# Shaping a minibinder for a minimal CRISPR polymerase domain

The target, a minimal CRISPR polymerase domain-containing protein from Gammaproteobacteria (possibly just one domain of it): MNTDLYVLGDADQIRDGIDKRLLQGKLEELTAFSSALTKAIASLLQSFEEEMGATVIMAGGDDVLLRVSYERYSLDTNLSLAEEFHRSTGCTISFGVAEKLSDAYINLRKAKAEKSCVCFGGVHI

The starting 80-residue minibinder: MSPLERAIAAIIDDYPAQVRFINRLIAFPEVSEEEKRDLRELLILVDKGLYRQIRRAIRRAQGGDPDADDDDDPILPYLN

The target's site spans strands carrying Tyr6, Leu8, Ile57, Met58 and Asp63, and a helical stretch from Leu101 to Glu114. The binder meets it with two helices and nearby loops. All structures and outcomes here are computed rather than measured, so real binding may differ.

Each candidate makes substitutions in the running best binder, initially the starting design, and is compared with it.

## The rim and hydrophobic center

Q: What do Arg24→His and Asn80→His do? Arg24, in the binder's first helix, forms a salt bridge with target Asp63, while terminal Asn80 grazes target Arg109.

A: The pair is predicted to weaken binding and is dropped. No reliable pose emerges. Histidine, shorter and mostly neutral, may be unable to keep the salt bridge, though neither substitution is tested alone.

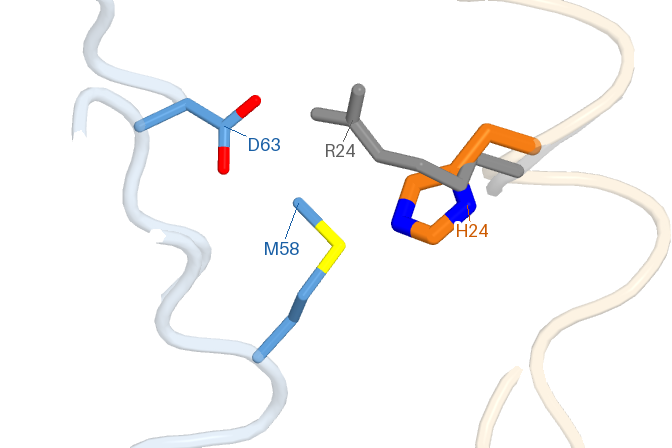
Arg24→His near target Met58 and Asp63, with the old side chain gray, the new one orange and target residues blue. Each close-up shows one of several predicted models, with close polar atoms joined by dashes; the text counts only contacts that most of the models share.

Q: What about Leu42→Ala in the second helix, where leucine rests against target Ser102, Tyr105 and Ile106?

A: This is predicted to strengthen binding and becomes the running best. Ala42 touches only Ile106, but the binder shifts: its Leu39 and Leu43 reach target Tyr105, and its Asp47 pairs with target Arg109. The smaller side chain may permit this new seating.

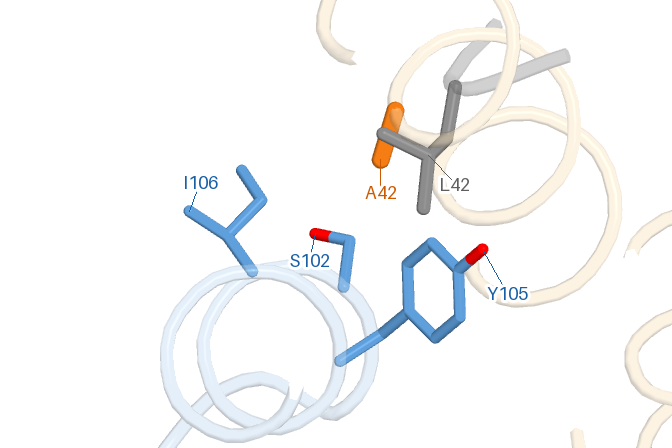
Leu42→Ala beside target Ser102, Tyr105 and Ile106.

Q: What if Leu25→Met accompanies the reversal Ala42→Leu? First-helix Leu25 contacts target Leu8, Met58 and Leu65, and Ala42 meets target Ile106.

A: Together they are predicted to weaken binding, so neither stays. The pose moves again. Met25 trades target Leu65 for Leu101 and Tyr105, and Leu42 adds Tyr105. Binder Glu35 loses its hydrogen bond to target Tyr6, which may contribute.

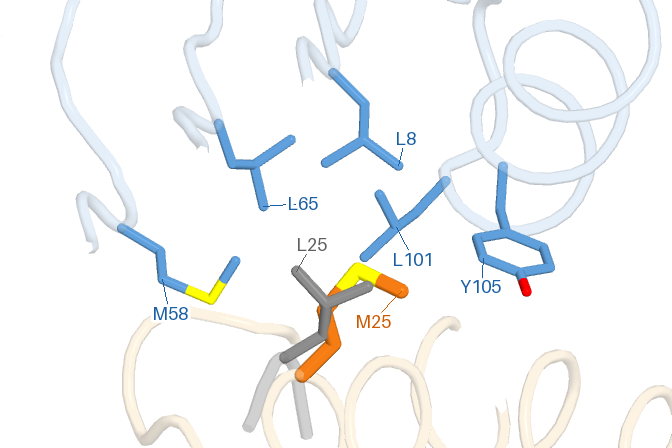
Leu25→Met among target Leu8, Met58, Leu65, Leu101 and Tyr105.

## Around target Tyr6 and Met58

Q: How do Glu35→Asp and Asp72→Glu fare? Second-helix Glu35 lies against target Tyr6 and hydrogen-bonds to it; loop residue Asp72 has no lasting partner.

A: They are predicted to weaken binding greatly and are discarded. The binder cannot be placed with confidence, perhaps because the shorter aspartate struggles to reach Tyr6.

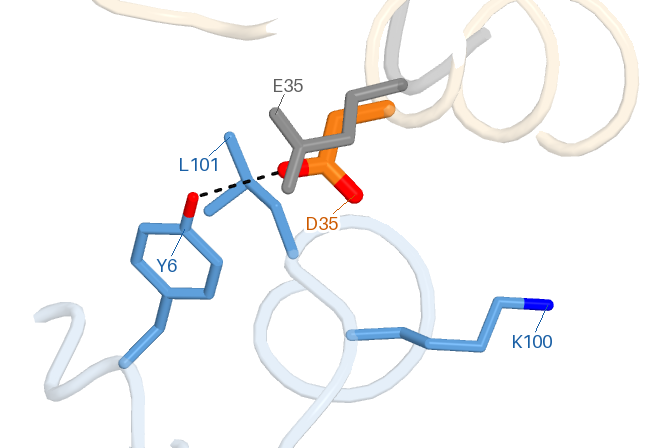
Glu35→Asp near target Tyr6, Lys100 and Leu101.

Q: And Glu35→Asp alone, at that same Tyr6 contact?

A: It too is predicted to weaken binding greatly, leaving the pose uncertain, and Glu35 stays. Removing one methylene is enough in this Ala42 design, suggesting that reach matters here even with the charge preserved.

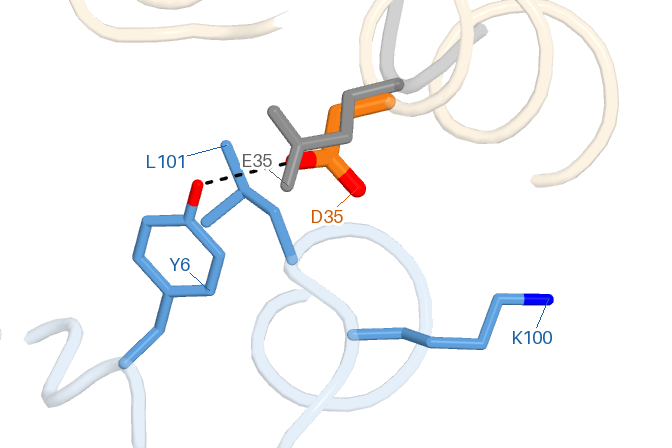
Glu35→Asp with target Tyr6, Lys100 and Leu101.

Q: What does Leu25→Met do by itself, where leucine touches target Leu8, Met58 and Leu65?

A: Binding is predicted to weaken sharply, so Leu25 remains. There is no dependable pose to interpret, but flexible methionine may fit this particular seating less well than branched leucine.

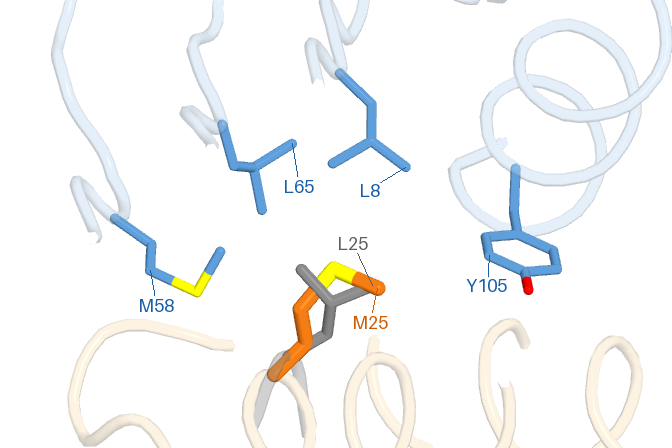
Leu25→Met beside target Leu8, Met58, Leu65 and Tyr105.

Q: What comes of combining Phe28→Leu, Ala42→Leu, Arg52→Tyr and Gly64→Glu? Loop residue Phe28 covers target Ile57 and Met58, Ala42 touches target Ile106, and the others make no consistent contact.

A: The combination is predicted to strengthen binding, and all four carry forward. Leu28 keeps Met58, Leu42 spans target Ser102, Tyr105 and Ile106, and Tyr52 and Glu64 remain unengaged. Target Arg109 pairs with binder Asp14 again instead of Asp47. Fuller packing along the target helix may help, but no single substitution can be credited.

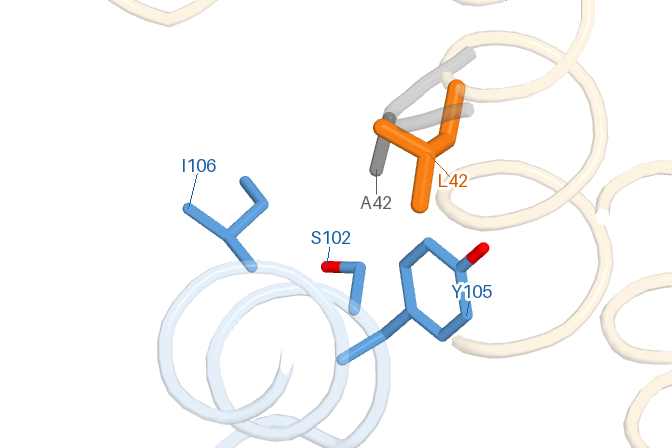
Ala42→Leu against target Ser102, Tyr105 and Ile106.

Q: What happens with Glu35→Asp plus Asp38→Pro? Glu35 bonds to target Tyr6, and Asp38, a turn along the helix, forms a salt bridge with target Lys100.

A: This candidate is predicted to weaken binding and is set aside. Asp35 keeps the hydrogen bond, while Pro38 touches target Ser102 and gives up the salt bridge. Binder Asp14 and Tyr78 also lose their bonds to target Arg109. Proline removes a charge and may distort the helix.

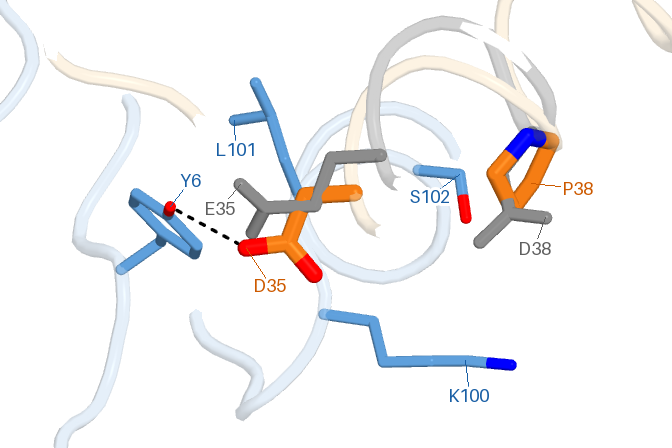
Glu35→Asp and Asp38→Pro near target Tyr6, Lys100, Leu101 and Ser102.

## The target helix and neighboring strands

Q: What about the loop substitutions Leu28→Ala and Tyr78→Met? Leu28 touches target Met58. Tyr78 lies along target Arg109, Lys110 and Ala113, with a backbone hydrogen bond to Arg109 and a hydrogen bond to Glu114.

A: A large weakening of binding is predicted, and both are rejected. Ala28 still reaches Met58, but Met78 finds no stable hold, and binder Ile75 leaves target Ile106. Losing the aromatic ring plausibly loosens the binder's tail, although Ala28 may share the cost.

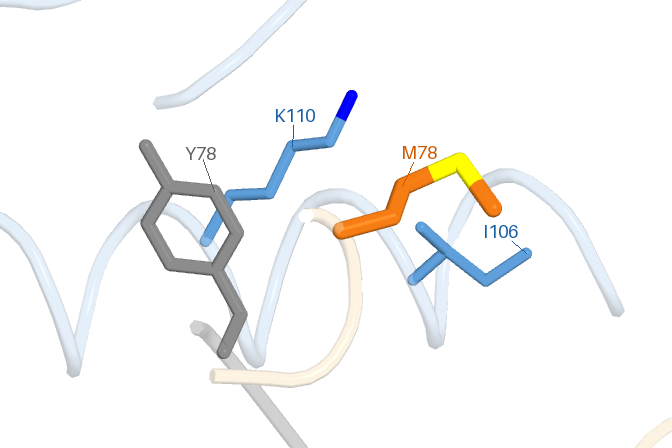
Tyr78→Met near target Ile106 and Lys110, with the old binder overlaid on the new pose.

Q: How does Glu35→Asp alone affect the current running best, where glutamate still bonds to target Tyr6?

A: Predicted binding is about the same, so Glu35 is retained. Asp35 keeps the Tyr6 contacts, touches target Leu101 and hydrogen-bonds to its backbone. Whether the shorter acid fits apparently depends on how the rest of the binder sits.

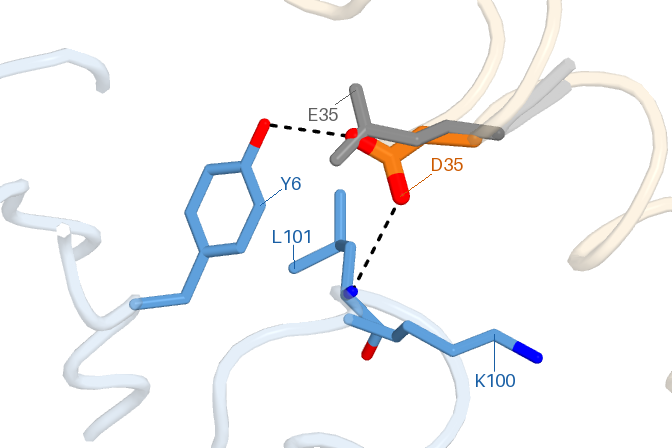
Glu35→Asp beside target Tyr6, Lys100 and Leu101.

Q: What follows from Phe21→Trp and Leu39→Glu? First-helix Phe21 nestles among target Leu8, Asp63, Tyr105 and Leu108; second-helix Leu39 meets target Leu101 and Ser102.

A: They are predicted to weaken binding severely and are not kept. No trustworthy pose results. Tryptophan may crowd the center, and glutamate may bury a charge against Leu101; either could be responsible.

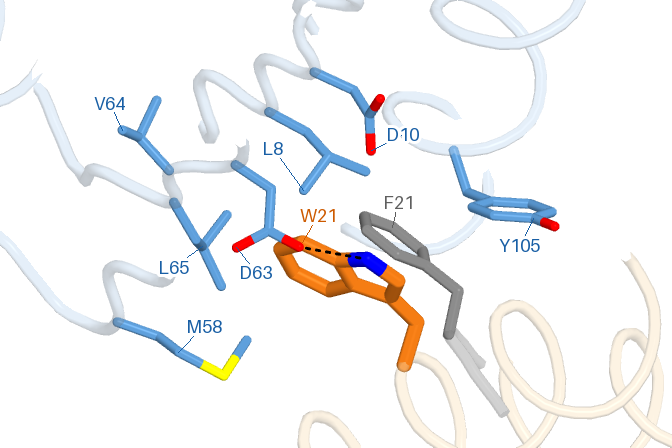
Phe21→Trp among target Leu8, Asp10, Met58, Asp63, Val64, Leu65 and Tyr105.

## The periphery and binder loops

Q: What do Asp47→Glu and Gly49→Ala do, at second-helix positions without persistent target contacts?

A: They are predicted to strengthen binding, giving a new running best. Neither new residue engages the target, and binder Tyr78 stops resting against target Arg109, so contacts do not explain the gain. Both replacements generally favor helices and may steady the fold.

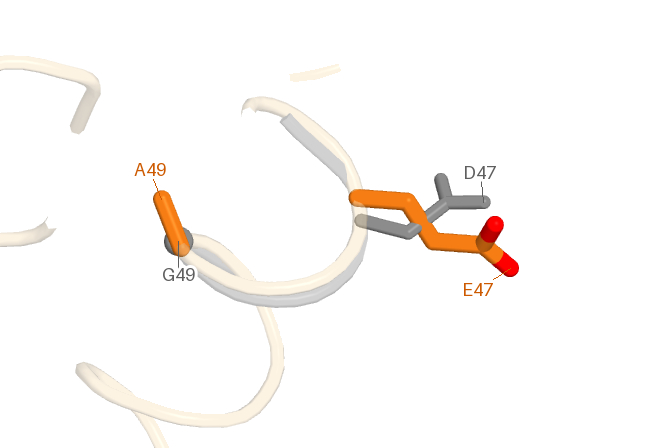
Asp47→Glu and Gly49→Ala, with no target residue near enough to draw.

Q: How do Phe21→Leu, Glu30→Met, Ile75→Asp and Tyr78→Phe fare together? Phe21 touches target Leu8, Asp63, Tyr105 and Leu108. In the loops, Glu30 meets target Ile57, Ile75 meets target Ile106, and Tyr78 meets target Lys110 and Ala113.

A: The set is predicted to weaken binding and is dropped. Leu21 loses Leu8 and Leu108, Met30 adds target Tyr6, Asp75 stays against Ile106, and Phe78 exchanges Ala113 for Arg109. An underfilled center or a charge beside isoleucine could account for the loss.

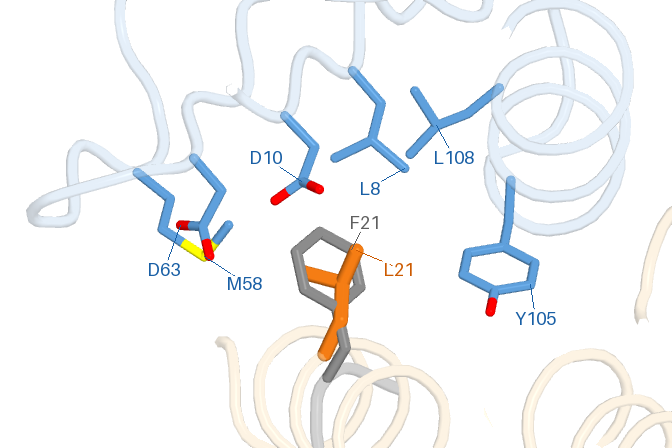
Phe21→Leu among target Leu8, Asp10, Met58, Asp63, Tyr105 and Leu108.

Q: What about Glu30→Leu, beside target Ile57, with Tyr78→Trp, beside target Lys110 and Ala113?

A: Binding is predicted to weaken, and the running best stands. Leu30 keeps Ile57, while Trp78 contacts target Tyr105, Ile106, Arg109 and Lys110. Binder Ile75 loses Ile106, and Leu42 loses target Ser102. The bigger ring may displace useful packing, though its effect is not isolated.

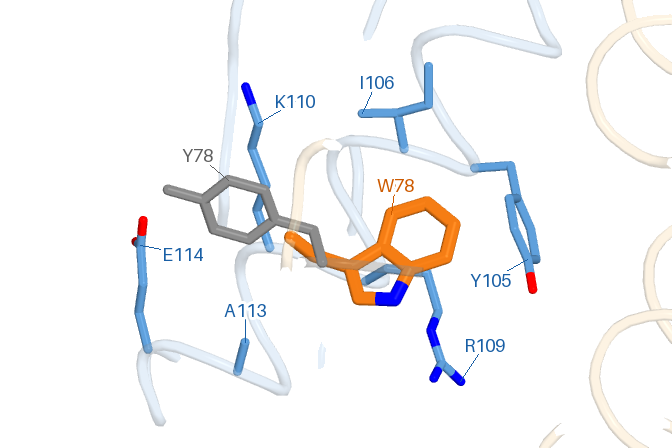
Tyr78→Trp along target Tyr105, Ile106, Arg109, Lys110, Ala113 and Glu114.

## Around target Leu101 and Tyr105

Q: What if Pro16→Phe joins Glu35→Asp? First-helix Pro16 has no regular target partner, and Glu35 bonds to target Tyr6.

A: The pair is predicted to strengthen binding, and both are adopted. Asp35 holds Tyr6 and adds packing and a backbone hydrogen bond at target Leu101. Phe16 stays off the interface. Since Asp35 alone changes little in a similar design, removing proline may help by regularizing the helix, but that is not tested separately.

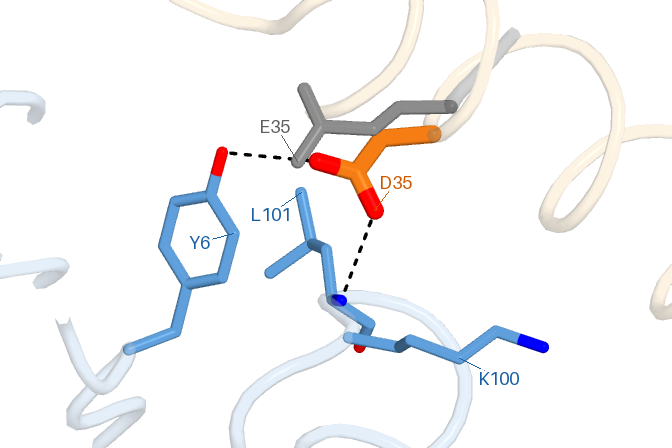
Glu35→Asp next to target Tyr6, Lys100 and Leu101.

Q: What results from Ile22→Phe with Leu42→Ala? First-helix Ile22 leans on target Tyr105, and Leu42 spans target Ser102, Tyr105 and Ile106.

A: These are predicted to weaken binding greatly and are discarded. Phe22 keeps Tyr105, but Ala42 merely brushes Ser102. Binder Gln18 loses target Arg109, and Leu25 loses target Leu101. The compensating contacts seen earlier with Ala42 do not appear, possibly because Phe22 or the accumulated substitutions prevent that seating.

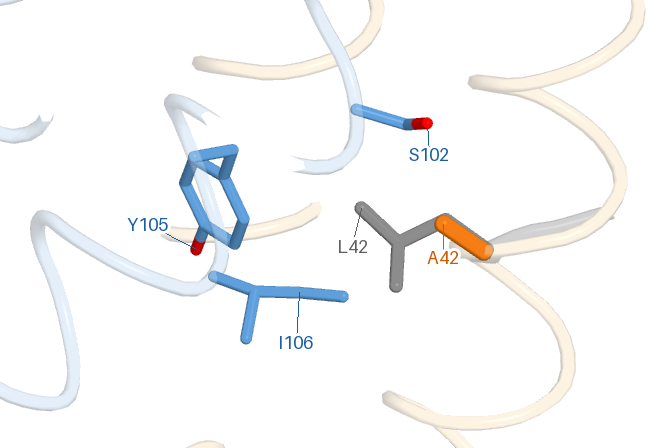
Leu42→Ala near target Ser102, Tyr105 and Ile106.

Q: What does Leu25→Met do here, with leucine touching target Leu8, Met58 and Leu101?

A: It is predicted to leave binding essentially unchanged, so Leu25 stays. Met25 keeps the same partners, and binder Phe21 gains target Met58. This arrangement seems to accommodate methionine better than the earlier ones.

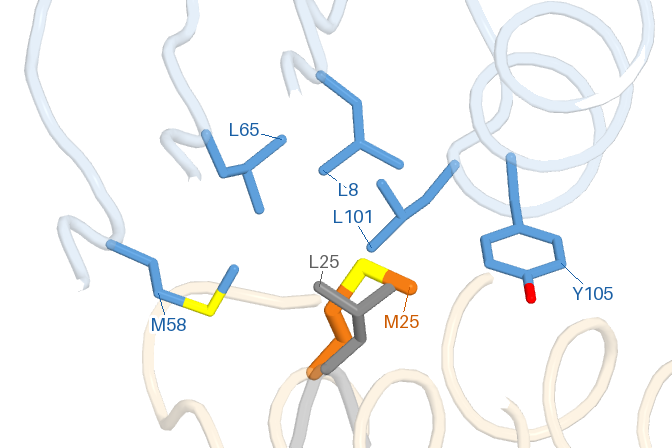
Leu25→Met with target Leu8, Met58, Leu65, Leu101 and Tyr105.

## The whole interface

The overall best design carries Pro16→Phe, Phe28→Leu, Glu35→Asp, Asp47→Glu, Gly49→Ala, Arg52→Tyr and Gly64→Glu. Together they are predicted to strengthen binding greatly over the start, with a confidently modelled interface.

Its sequence: MSPLERAIAAIIDDYFAQVRFINRLIALPEVSEEDKRDLRELLILVEKALYYQIRRAIRRAQGEDPDADDDDDPILPYLN

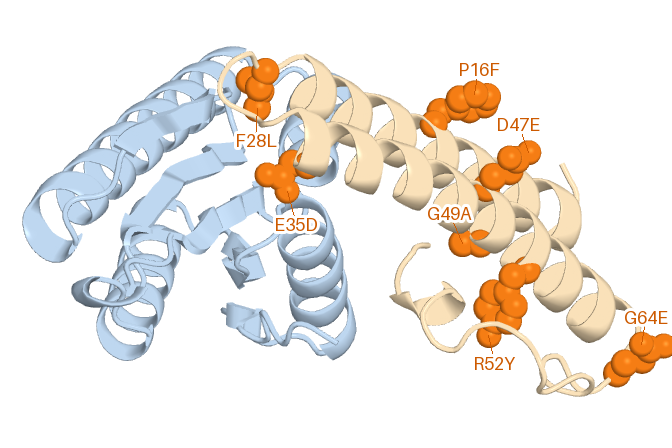
The final complex, with the target pale blue, the binder pale orange and side chains that differ from the start as orange spheres.

The predictions favor a hydrophobic center: binder Phe21 and Leu25 over target Leu8, Leu28 on target Met58, and Ile22, Val31, Leu39 and Leu42 against the target helix. Around it, they favor complementary charges, with binder Asp14, Arg24 and Asp38 facing target Arg109, Asp63 and Lys100 respectively, plus an acid at position 35 that reaches target Tyr6. In the tail, they favor keeping hydrophobic Ile75 and aromatic, hydrogen-bonding Tyr78. Helix-friendly residues away from the interface may also help.

The predictions disfavor candidates that resize Phe21, replace Arg24 or Tyr78, put acids at positions 39 or 75, or place proline at 38, although each of these is seen only alongside other substitutions. Ala42, Asp35 and Met25 fare differently from one design to another, so each is best judged in the binder that will carry it.